# A nanobody against a ubiquinone methyltransferase

The site on this Lewinellaceae 2-polyprenyl-6-hydroxyphenyl methylase/3-demethylubiquinone-9 3-methyltransferase poses a problem of mixed chemistry. Its helices and strands present aromatic rings and alanines among lysines, arginines and glutamates, so a binder must negotiate greasy and charged surface together.

Target sequence: MGKSSLSWRWRVAQSLEHRWWRRYLHGQSPRAYLTAKNEYWRKLLAQLDWPVEDGLRVLDAGCGPAGIFMHLHDRQRVTAVDPLLSRYESLDIFARNRYPDVDFRELPLEQLVPAAPFDAIYCINAINHVSDWAGSLDALTAAARPGTRLLLTSDVHRHDWLQPVFRMLPGDLLHPQQHAATDYRTALTSRGWTIGREEVLRTERIFVYRAWVCTFEPSIPAG

Starting nanobody: QVQLVESGGGLVQAGGSLRLSCAASGSIFVIILKGWYRQAPGKQRELVATISIDGSTDYADSVKGRFTISRDNAKNTVYLQMNSLKPEDTAVYYCRHDDLYFEDIFDYWGQGTQVTVSS

Structure prediction before any mutation:
Amino acid sequence: MGKSSLSWRWRVAQSLEHRWWRRYLHGQSPRAYLTAKNEYWRKLLAQLDWPVEDGLRVLDAGCGPAGIFMHLHDRQRVTAVDPLLSRYESLDIFARNRYPDVDFRELPLEQLVPAAPFDAIYCINAINHVSDWAGSLDALTAAARPGTRLLLTSDVHRHDWLQPVFRMLPGDLLHPQQHAATDYRTALTSRGWTIGREEVLRTERIFVYRAWVCTFEPSIPAG
Amino acid sequence: QVQLVESGGGLVQAGGSLRLSCAASGSIFVIILKGWYRQAPGKQRELVATISIDGSTDYADSVKGRFTISRDNAKNTVYLQMNSLKPEDTAVYYCRHDDLYFEDIFDYWGQGTQVTVSS
């Protein structure tokens, strides 16, 4: 069985030609890829029973070039944050002017200082790629108010004992944040998030894709 | 686990037709690409036909006009209608699905079905 991953290659690919795109998307046009991503977002939210309510202020944290903003932009007030937005503009699948109602912010997640808290926060397969894992979780928490919902997903190593080996290999430079599921659980709960659901979304050979569906319920209001 | 099961292969006279089916079982999330590949004895595996989620198709030059790829999304099944078969179409035919999950694309393959075209 063959497996292909494009997550780390998106950061490398911003300088590459159209043929690299064609190879990594298995001959797919940009339109076909975006069609698939939109269906992915619809199915993910349905699987998690996650409601999309019109008019809410929402954060797409670490959005990437085809983040959930593309699914939500015509129903919700979306702020989409990613440090590489200008690099994504070189890809055929992303242009900010396709989404004029989305508030795009080109900065690392840990540097986000929102003018007002969000009603819902999406951090989907993004936190494992940041330079400051704890600071990014702090920024997500600072963007919340009591009752804010958080959907956090990450690919987690299946075997915690392999983490030291991966940190020593050249591949560790491409996966700077390799945390166990217990680390995520502890980091979320210590910051005032109540985990309502923790699910395995998909299991692969050395990775497990996990989701944490949370509500911000601090015992003392954040101040 | 995802499993792809091919059917519809067999022995056929030149000029004849066969219809291959590939049914997917197991957890599949979003199929971006479905395709058929073939491998003749002593040759490398080659692409025959693809169909993308948006319905666009692509064919190897050697089969254009004779083969048609189609799908039934409700059944997670892809088909290859092979008309005007030639002896050079003799090969093991493999189904492939690309499943999109987050930013990752996972490719799955069937075990293959033999197509033999006699002169």
């Amino acid at each position: 069985m063959g497996k292909s991953s494009l997550s780390w290659r998106w950061r490398v690919a911003q300088s590459l030609e159209h043929r690299w795109w064609r190879r990594y998307l298995h001959g797919q046009s940009p339109r076909a890829y975006l069609t698939a991503k939109n269906e992915y977002w619809r199915k993910l939210l349905a699987q998690l029973d996650w409601p999309v309510e019109d008019g809410l202020r929402v954060l797409d944290a670490g959005c990437g070039p085809a983040g959930i903003f593309m699914h939500l932009h015509d129903r919700q007030r979306v702020t989409a944050v990613d440090p590489l937005l200008s690099r994504y503009e070189s890809l055929d699948i992303f242009a900010r002017n396709r989404y004029p109602d989305v508030d795009f912010r080109e900065l690392p997640l840990e540097q986000l200082v929102p003018a007002a808290p969000f009603d819902a926060i999406y951090c989907i397969n993004a936190i494992n790629h940041v330079s400051d894992w704890a600071g990014s979780l702090d920024a997500l928490t600072a963007a919340a108010r009591p009752g804010t919902r958080l959907l956090l997903t990450s690919d987690v190593h299946r075997h915690d004992w392999l983490q030291p080996v991966f940190r020593m290999l050249p591949g560790d430079l491409l996966h700077p944040q390799q945390h166990a599921a217990t680390d995520y659980r502890t980091a979320l709960t210590s910051r005032g998030w109540t985990i309502g659901r923790e699910e395995v979304l998909r299991t692969e050979r050395i990775f497990v894709y996990r989701a944490w569906v949370c509500t911000f319920e601090p015992s003392i209001p954040a101040g | 686990q995802v499993q792809l099961v091919e059917s519809g292969g067999g022995l056929v006279q030149a000029g004849g037709s066969l219809r291959l089916s590939c049914a997917a079982s197991g957890s599949i999330f979003v199929i971006i690409l479905k395709g058929w590949y073939r491998q003749a004895p002593g040759k490398q595996r080659e692409l025959v036909a693809t169909i993308s989620i948006d319905g666009s198709t692509d064919y190897a030059d050697s089969v254009k006009g004779r083969f048609t790829i189609s799908r039934d999304n409700a059944k997670n099944t892809v088909y290859l209608q092979m008309n005007s078969l030639k002896p050079e179409d003799t090969a093991v035919y493999y189904c492939r699905h690309d499943d999109l999950y987050f930013e990752d694309i996972f490719d799955y393959w069937g075990q293959g079905t033999q197509v033999t075209v006699s002169s």

Nothing here is measured in a laboratory: structures and effects alike are computed predictions. Each mutant is compared with the parent, the best design so far. Numbering is sequential along each chain, and residues belong to the binder unless marked as the target's.

## I32L+S52A+Y101F

This form of the binder is predicted to grip the target more tightly, and becomes the parent. In CDR3, F101 keeps the tyrosine's contacts with target Y40, L201, R202 and Y209, suggesting that the hydroxyl is dispensable. In CDR1, L32 settles against target A32 and A36, while A52 in CDR2 gives up a hydrogen bond to target Q28. No single swap can be credited.

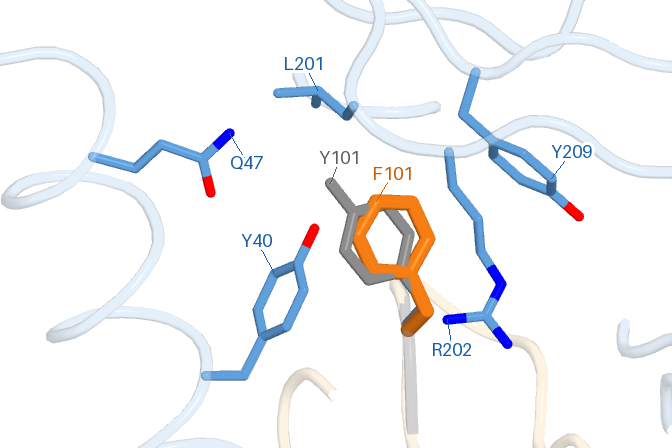
Y101F beside target Y40, L201, R202 and Y209, with the old side chain gray, the new one orange and target residues blue. These views use one predicted model apiece and draw its polar contacts as dashes; a bond that most other predictions lack is treated as absent in the text.

## F29W+D98N+Y108G

The modelled affinity roughly equals that of the parent, which is retained. In a shifted pose, the larger W29 reaches target Q47 and L201, and N98 grazes target Y24. G108 loses a hydrogen bond to target R202, so gains and losses may cancel.

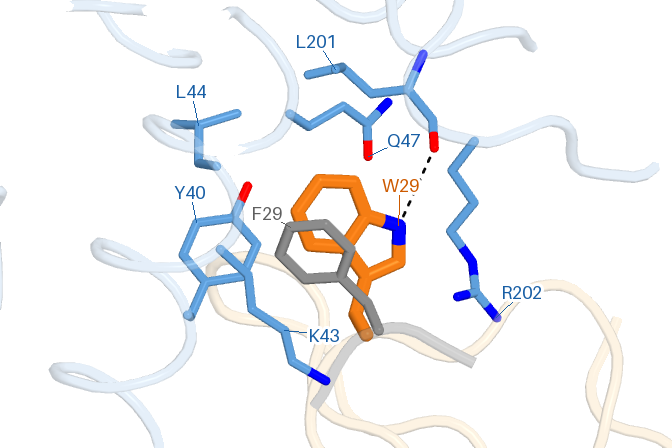
F29W beside target Y40, K43, L44, Q47 and L201.

## R96N+L100Q+E103D

The affinity prediction is a steep decline from the parent, with no reliable pose. In the parent, L100 lies against target A36 and K37, E103 pairs with that lysine, and R96 has no lasting contact. Polar glutamine may suit the leucine's nonpolar seat poorly, though its effect is not isolated.

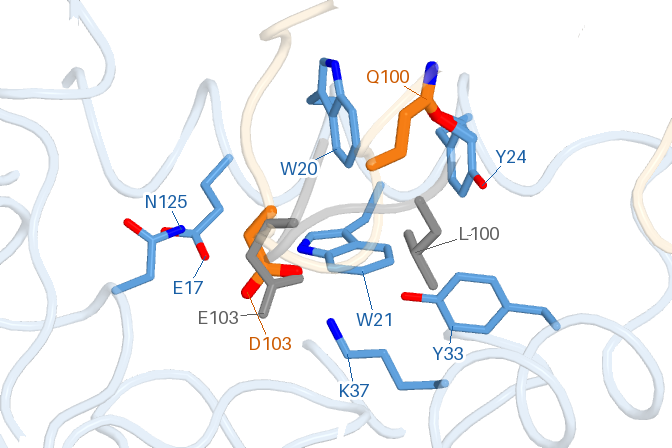
E103D and L100Q with target W21, Y24, Y33 and K37.

## I28T+L32N+F101H

For this mutant, we expect binding to be far weaker than the parent's. No dependable pose emerges. I28 only brushes target K43 in the parent, but L32 covers two target alanines and F101 lies against target Y40 and Y209. Making all three more polar plausibly reduces the reward for burying them.

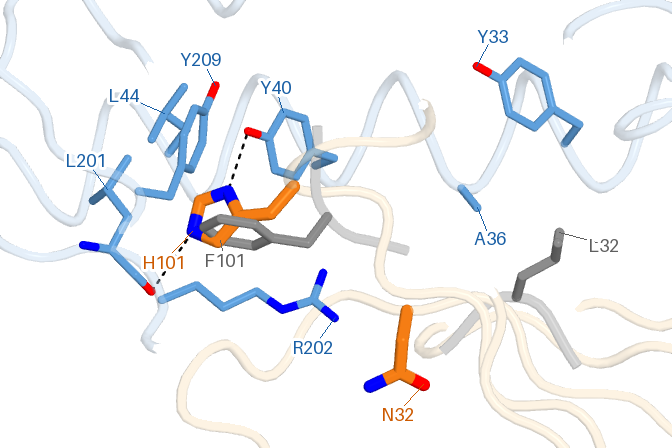
F101H and L32N with target Y33, A36, Y40 and Y209.

## D99R+E103D+F106Y

Taken together, these swaps appear to disfavor binding in the model. R99 loses the aspartate's salt bridge to target R202, as expected of a charge reversal. D103 still pairs with target K37, while Y106 hydrogen-bonds to target R202 but leaves target E204 and Y209. F29 also loses packing, so the cost may be spread over several positions.

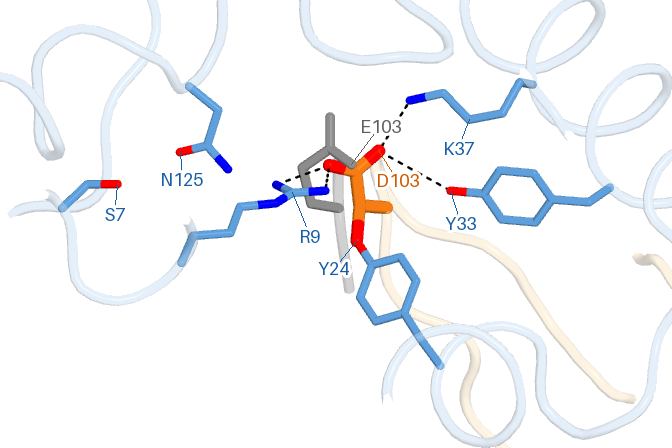
E103D with target Y24, Y33, K37 and N125.

## E103Y+I105V+Y108R

Per the model, this combination probably lowers affinity. Y103 trades a salt bridge with target K37 for contact with target W21 and the target C63 backbone, and V105 stays on target Y24. R108 pairs with target E204 but brings positive charge near target R202, formerly its hydrogen-bond partner. That repulsion may outweigh the new pairing.

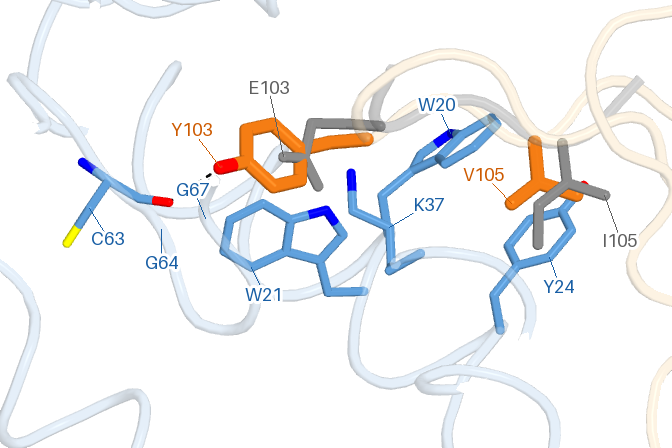
E103Y and I105V with target W21, Y24, K37 and C63.

## R96L+D99N+I105F

This form is predicted to grip the target much less tightly, and cannot be placed with confidence. N99 removes the charge that pairs with target R202, and F105 enlarges a side chain resting on target Y24. Both mutants that replace R96 lack a reliable pose, hinting that it supports CDR3, but each carries other swaps.

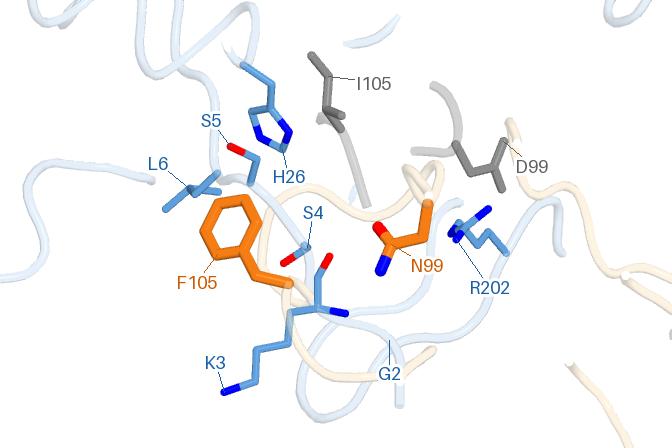
I105F and D99N, laid onto the earlier design's pose, with target H26 and R202.

## K34S+F106Y

The computed affinity exceeds that of the parent, and both swaps are carried forward. Y106 keeps its ring against target R202 and E204 and adds a hydrogen bond to target Y209, a plausible fit for this polar patch. Position 34 has no steady contact before or after, but could act indirectly. The gain comes despite losing the salt bridge from E103 to target K37.

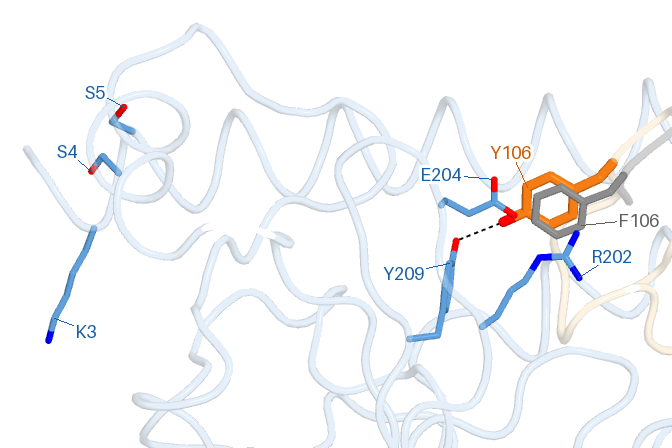
F106Y with target R202, E204 and Y209.

## I53P+Y106P

The affinity prediction is a large drop from the parent. P106 loses all the tyrosine's contacts, while P53 stays on the target helix but leaves target A32. The pose shifts, breaking the backbone hydrogen bond from F29 to target K43. Both the missing aromatic ring and proline's constrained backbone may contribute.

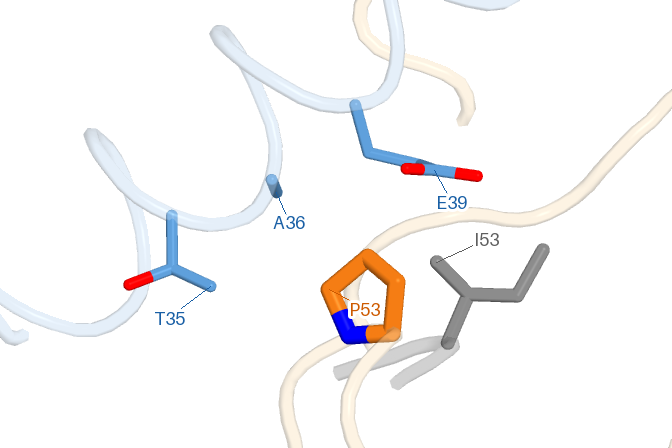
I53P with target T35, A36 and E39, the old binder laid onto the new pose.

## S56D+F101Y+D104G

Here we expect weaker binding than the parent's. D56 gains a salt bridge to target R31 and Y101 a hydrogen bond to the target L201 backbone, while G104 loses one to target Y209. The new polar contacts may not repay the cost of shedding water, or glycine may loosen the loop; the contacts alone do not explain the decline.

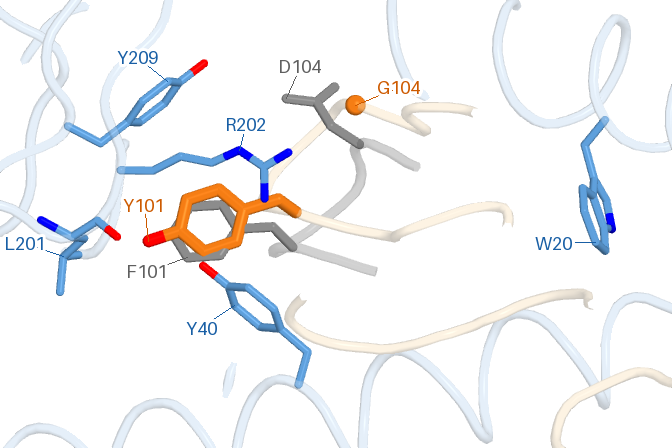
F101Y and D104G with target Y40, L201, R202 and Y209.

## I53T+D54Q+I105V

As a set, these swaps appear to weaken predicted binding. The smaller T53 keeps target T35 and A36 but loses target A32 and E39, and neutral Q54 forfeits the salt bridge to target R31. V105 still meets target Y24. Thinner CDR2 coverage of the helix is a reasonable explanation.

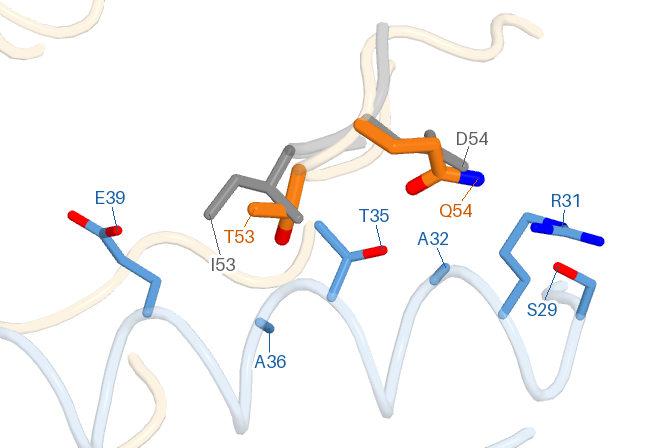
I53T and D54Q with target R31, A32, T35, A36 and E39.

## V30I+F101S+I105L

Per the model, this mutant probably loses a great deal of affinity. I30 keeps the valine's partners, and L105 moves from target Y24 to target W20. S101 retains only target R202, and neighboring F102 loses its hold on target K37, I124 and N125. The ring at 101 may therefore help seat its neighbor as well as itself.

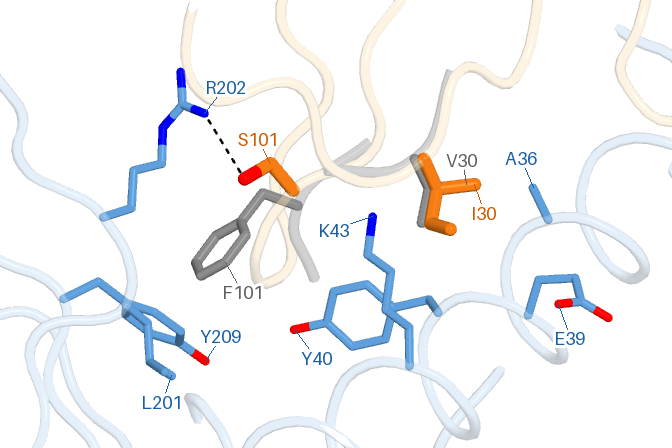
V30I and F101S with target A36, Y40, R202 and Y209.

## F29S+F101W+D107V

This form is predicted to hold the target more tightly, and becomes the parent. W101 sets a broader ring against target Y40, R202 and Y209. S29 sheds the phenylalanine's packing but keeps the backbone hydrogen bond to target K43, and position 107 still has no steady partner.

Elsewhere, L100 gains target Y33 and Y106 redirects its hydrogen bond to target E204, while D99 and D104 lose their polar links to target R202 and Y209. Those links seem dispensable here, but the source of the gain is unresolved.

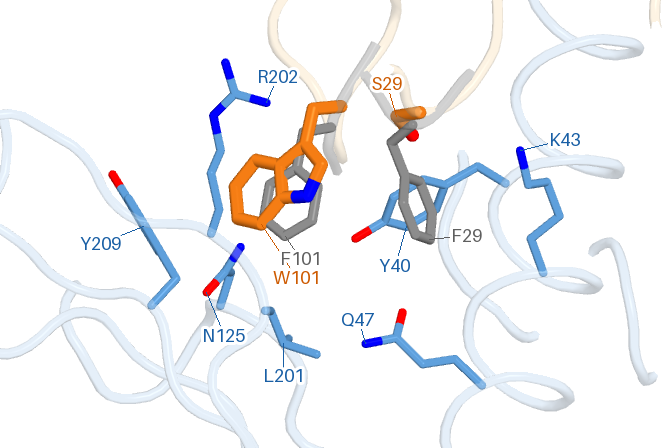
F101W and F29S with target Y40, K43, R202 and Y209.

## S27K+S29R+L33P

The modelled affinity trails the parent's by a wide margin, and no trustworthy pose is found. The parent's serines lie near target R202 and K43, where added positive charge could be repelled. L33 only skims target Q28, so any harm from proline more likely comes through the shape of CDR1.

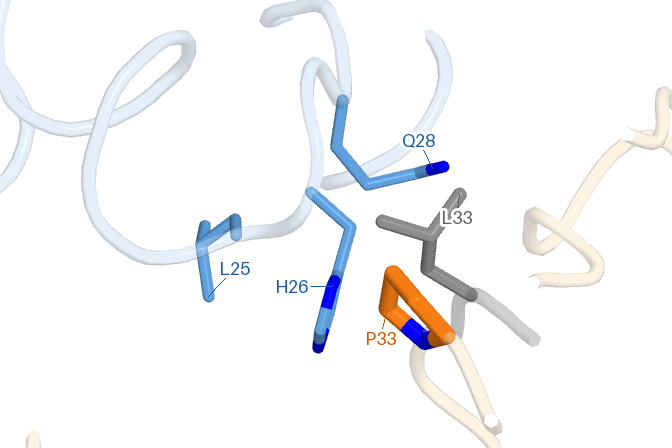
L33P with target L25, H26 and Q28.

## L32P+D54H

The affinity prediction is a sharp fall from the parent. L32 contacts target Y24, A32, Y33 and A36, whereas P32 scarcely reaches the last of these. As the pose shifts, H54 moves from target A32 to target E39, and S29 and V30 lose contacts with the helix. Proline may unseat CDR1, though the histidine could share the blame.

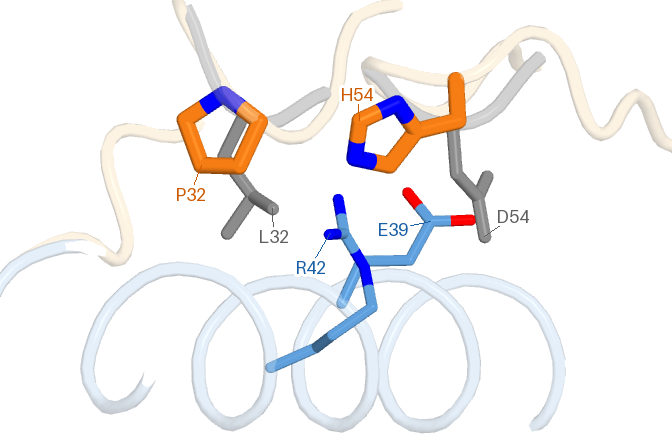
D54H and L32P with target E39 and R42, the old binder laid onto the new pose.

## W101F+E103S

We expect binding about on par with that of the parent, which is kept. F101 holds the tryptophan's partners and adds target L201. S103 stays on target W21 while removing a negative charge near target E17. D99 and D104 regain their polar links, but Y106 loses its bond to target E204, suggesting two comparable arrangements of CDR3.

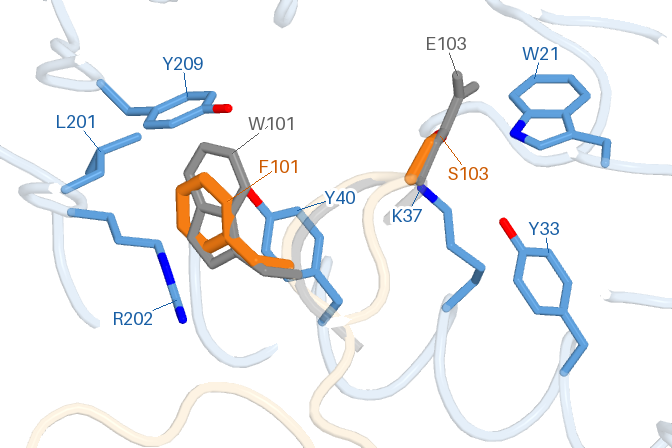
W101F and E103S with target W21, Y40, L201, R202 and Y209.

## The resulting design

The best design carries F29S+I32L+K34S+S52A+Y101W+F106Y+D107V. It is predicted to bind far better than the starting nanobody, with a confidently modelled interface.

Final sequence: QVQLVESGGGLVQAGGSLRLSCAASGSISVILLSGWYRQAPGKQRELVATIAIDGSTDYADSVKGRFTISRDNAKNTVYLQMNSLKPEDTAVYYCRHDDLWFEDIYVYWGQGTQVTVSS

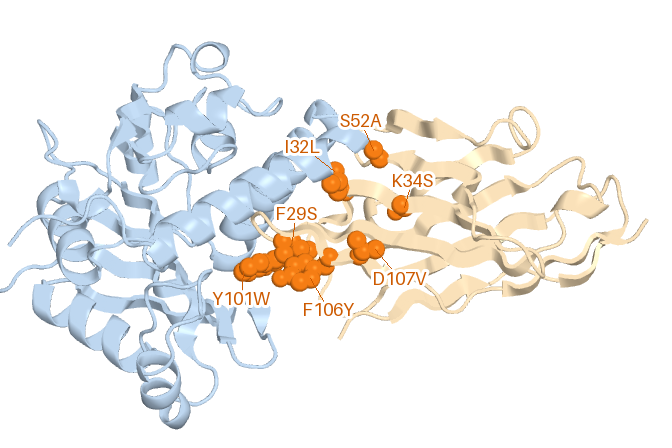
The whole final complex, with the target pale blue, the binder pale orange and side chains that differ from the start as orange spheres.

## What this target wants

The predictions favor an aromatic center in CDR3: tryptophan or phenylalanine at 101 against target Y40, R202 and Y209, and F102, never varied, against target Y40, W41, I124 and N125. Tyrosine at 106 offers both a ring for target R202 and a hydrogen bond for target E204.

Around that center, they favor aliphatic side chains. V30, L32, I53 and L100 surround target A36, whose small side chain allows close approach to the helix, while I105 covers target W20 and Y24. Position 29 can be small, since its backbone hydrogen bond to target K43 survives without a ring.

Salt bridges are a less dependable guide, as some disappear in improved mutants and others appear in poorer ones. The predictions argue against proline in the contacting loops, smaller or more polar replacements at 32, 53 and 100, serine or histidine at 101, new positive charge near target K43 or R202, and possibly replacing R96. Because every mutant combines swaps, each of these preferences remains an inference.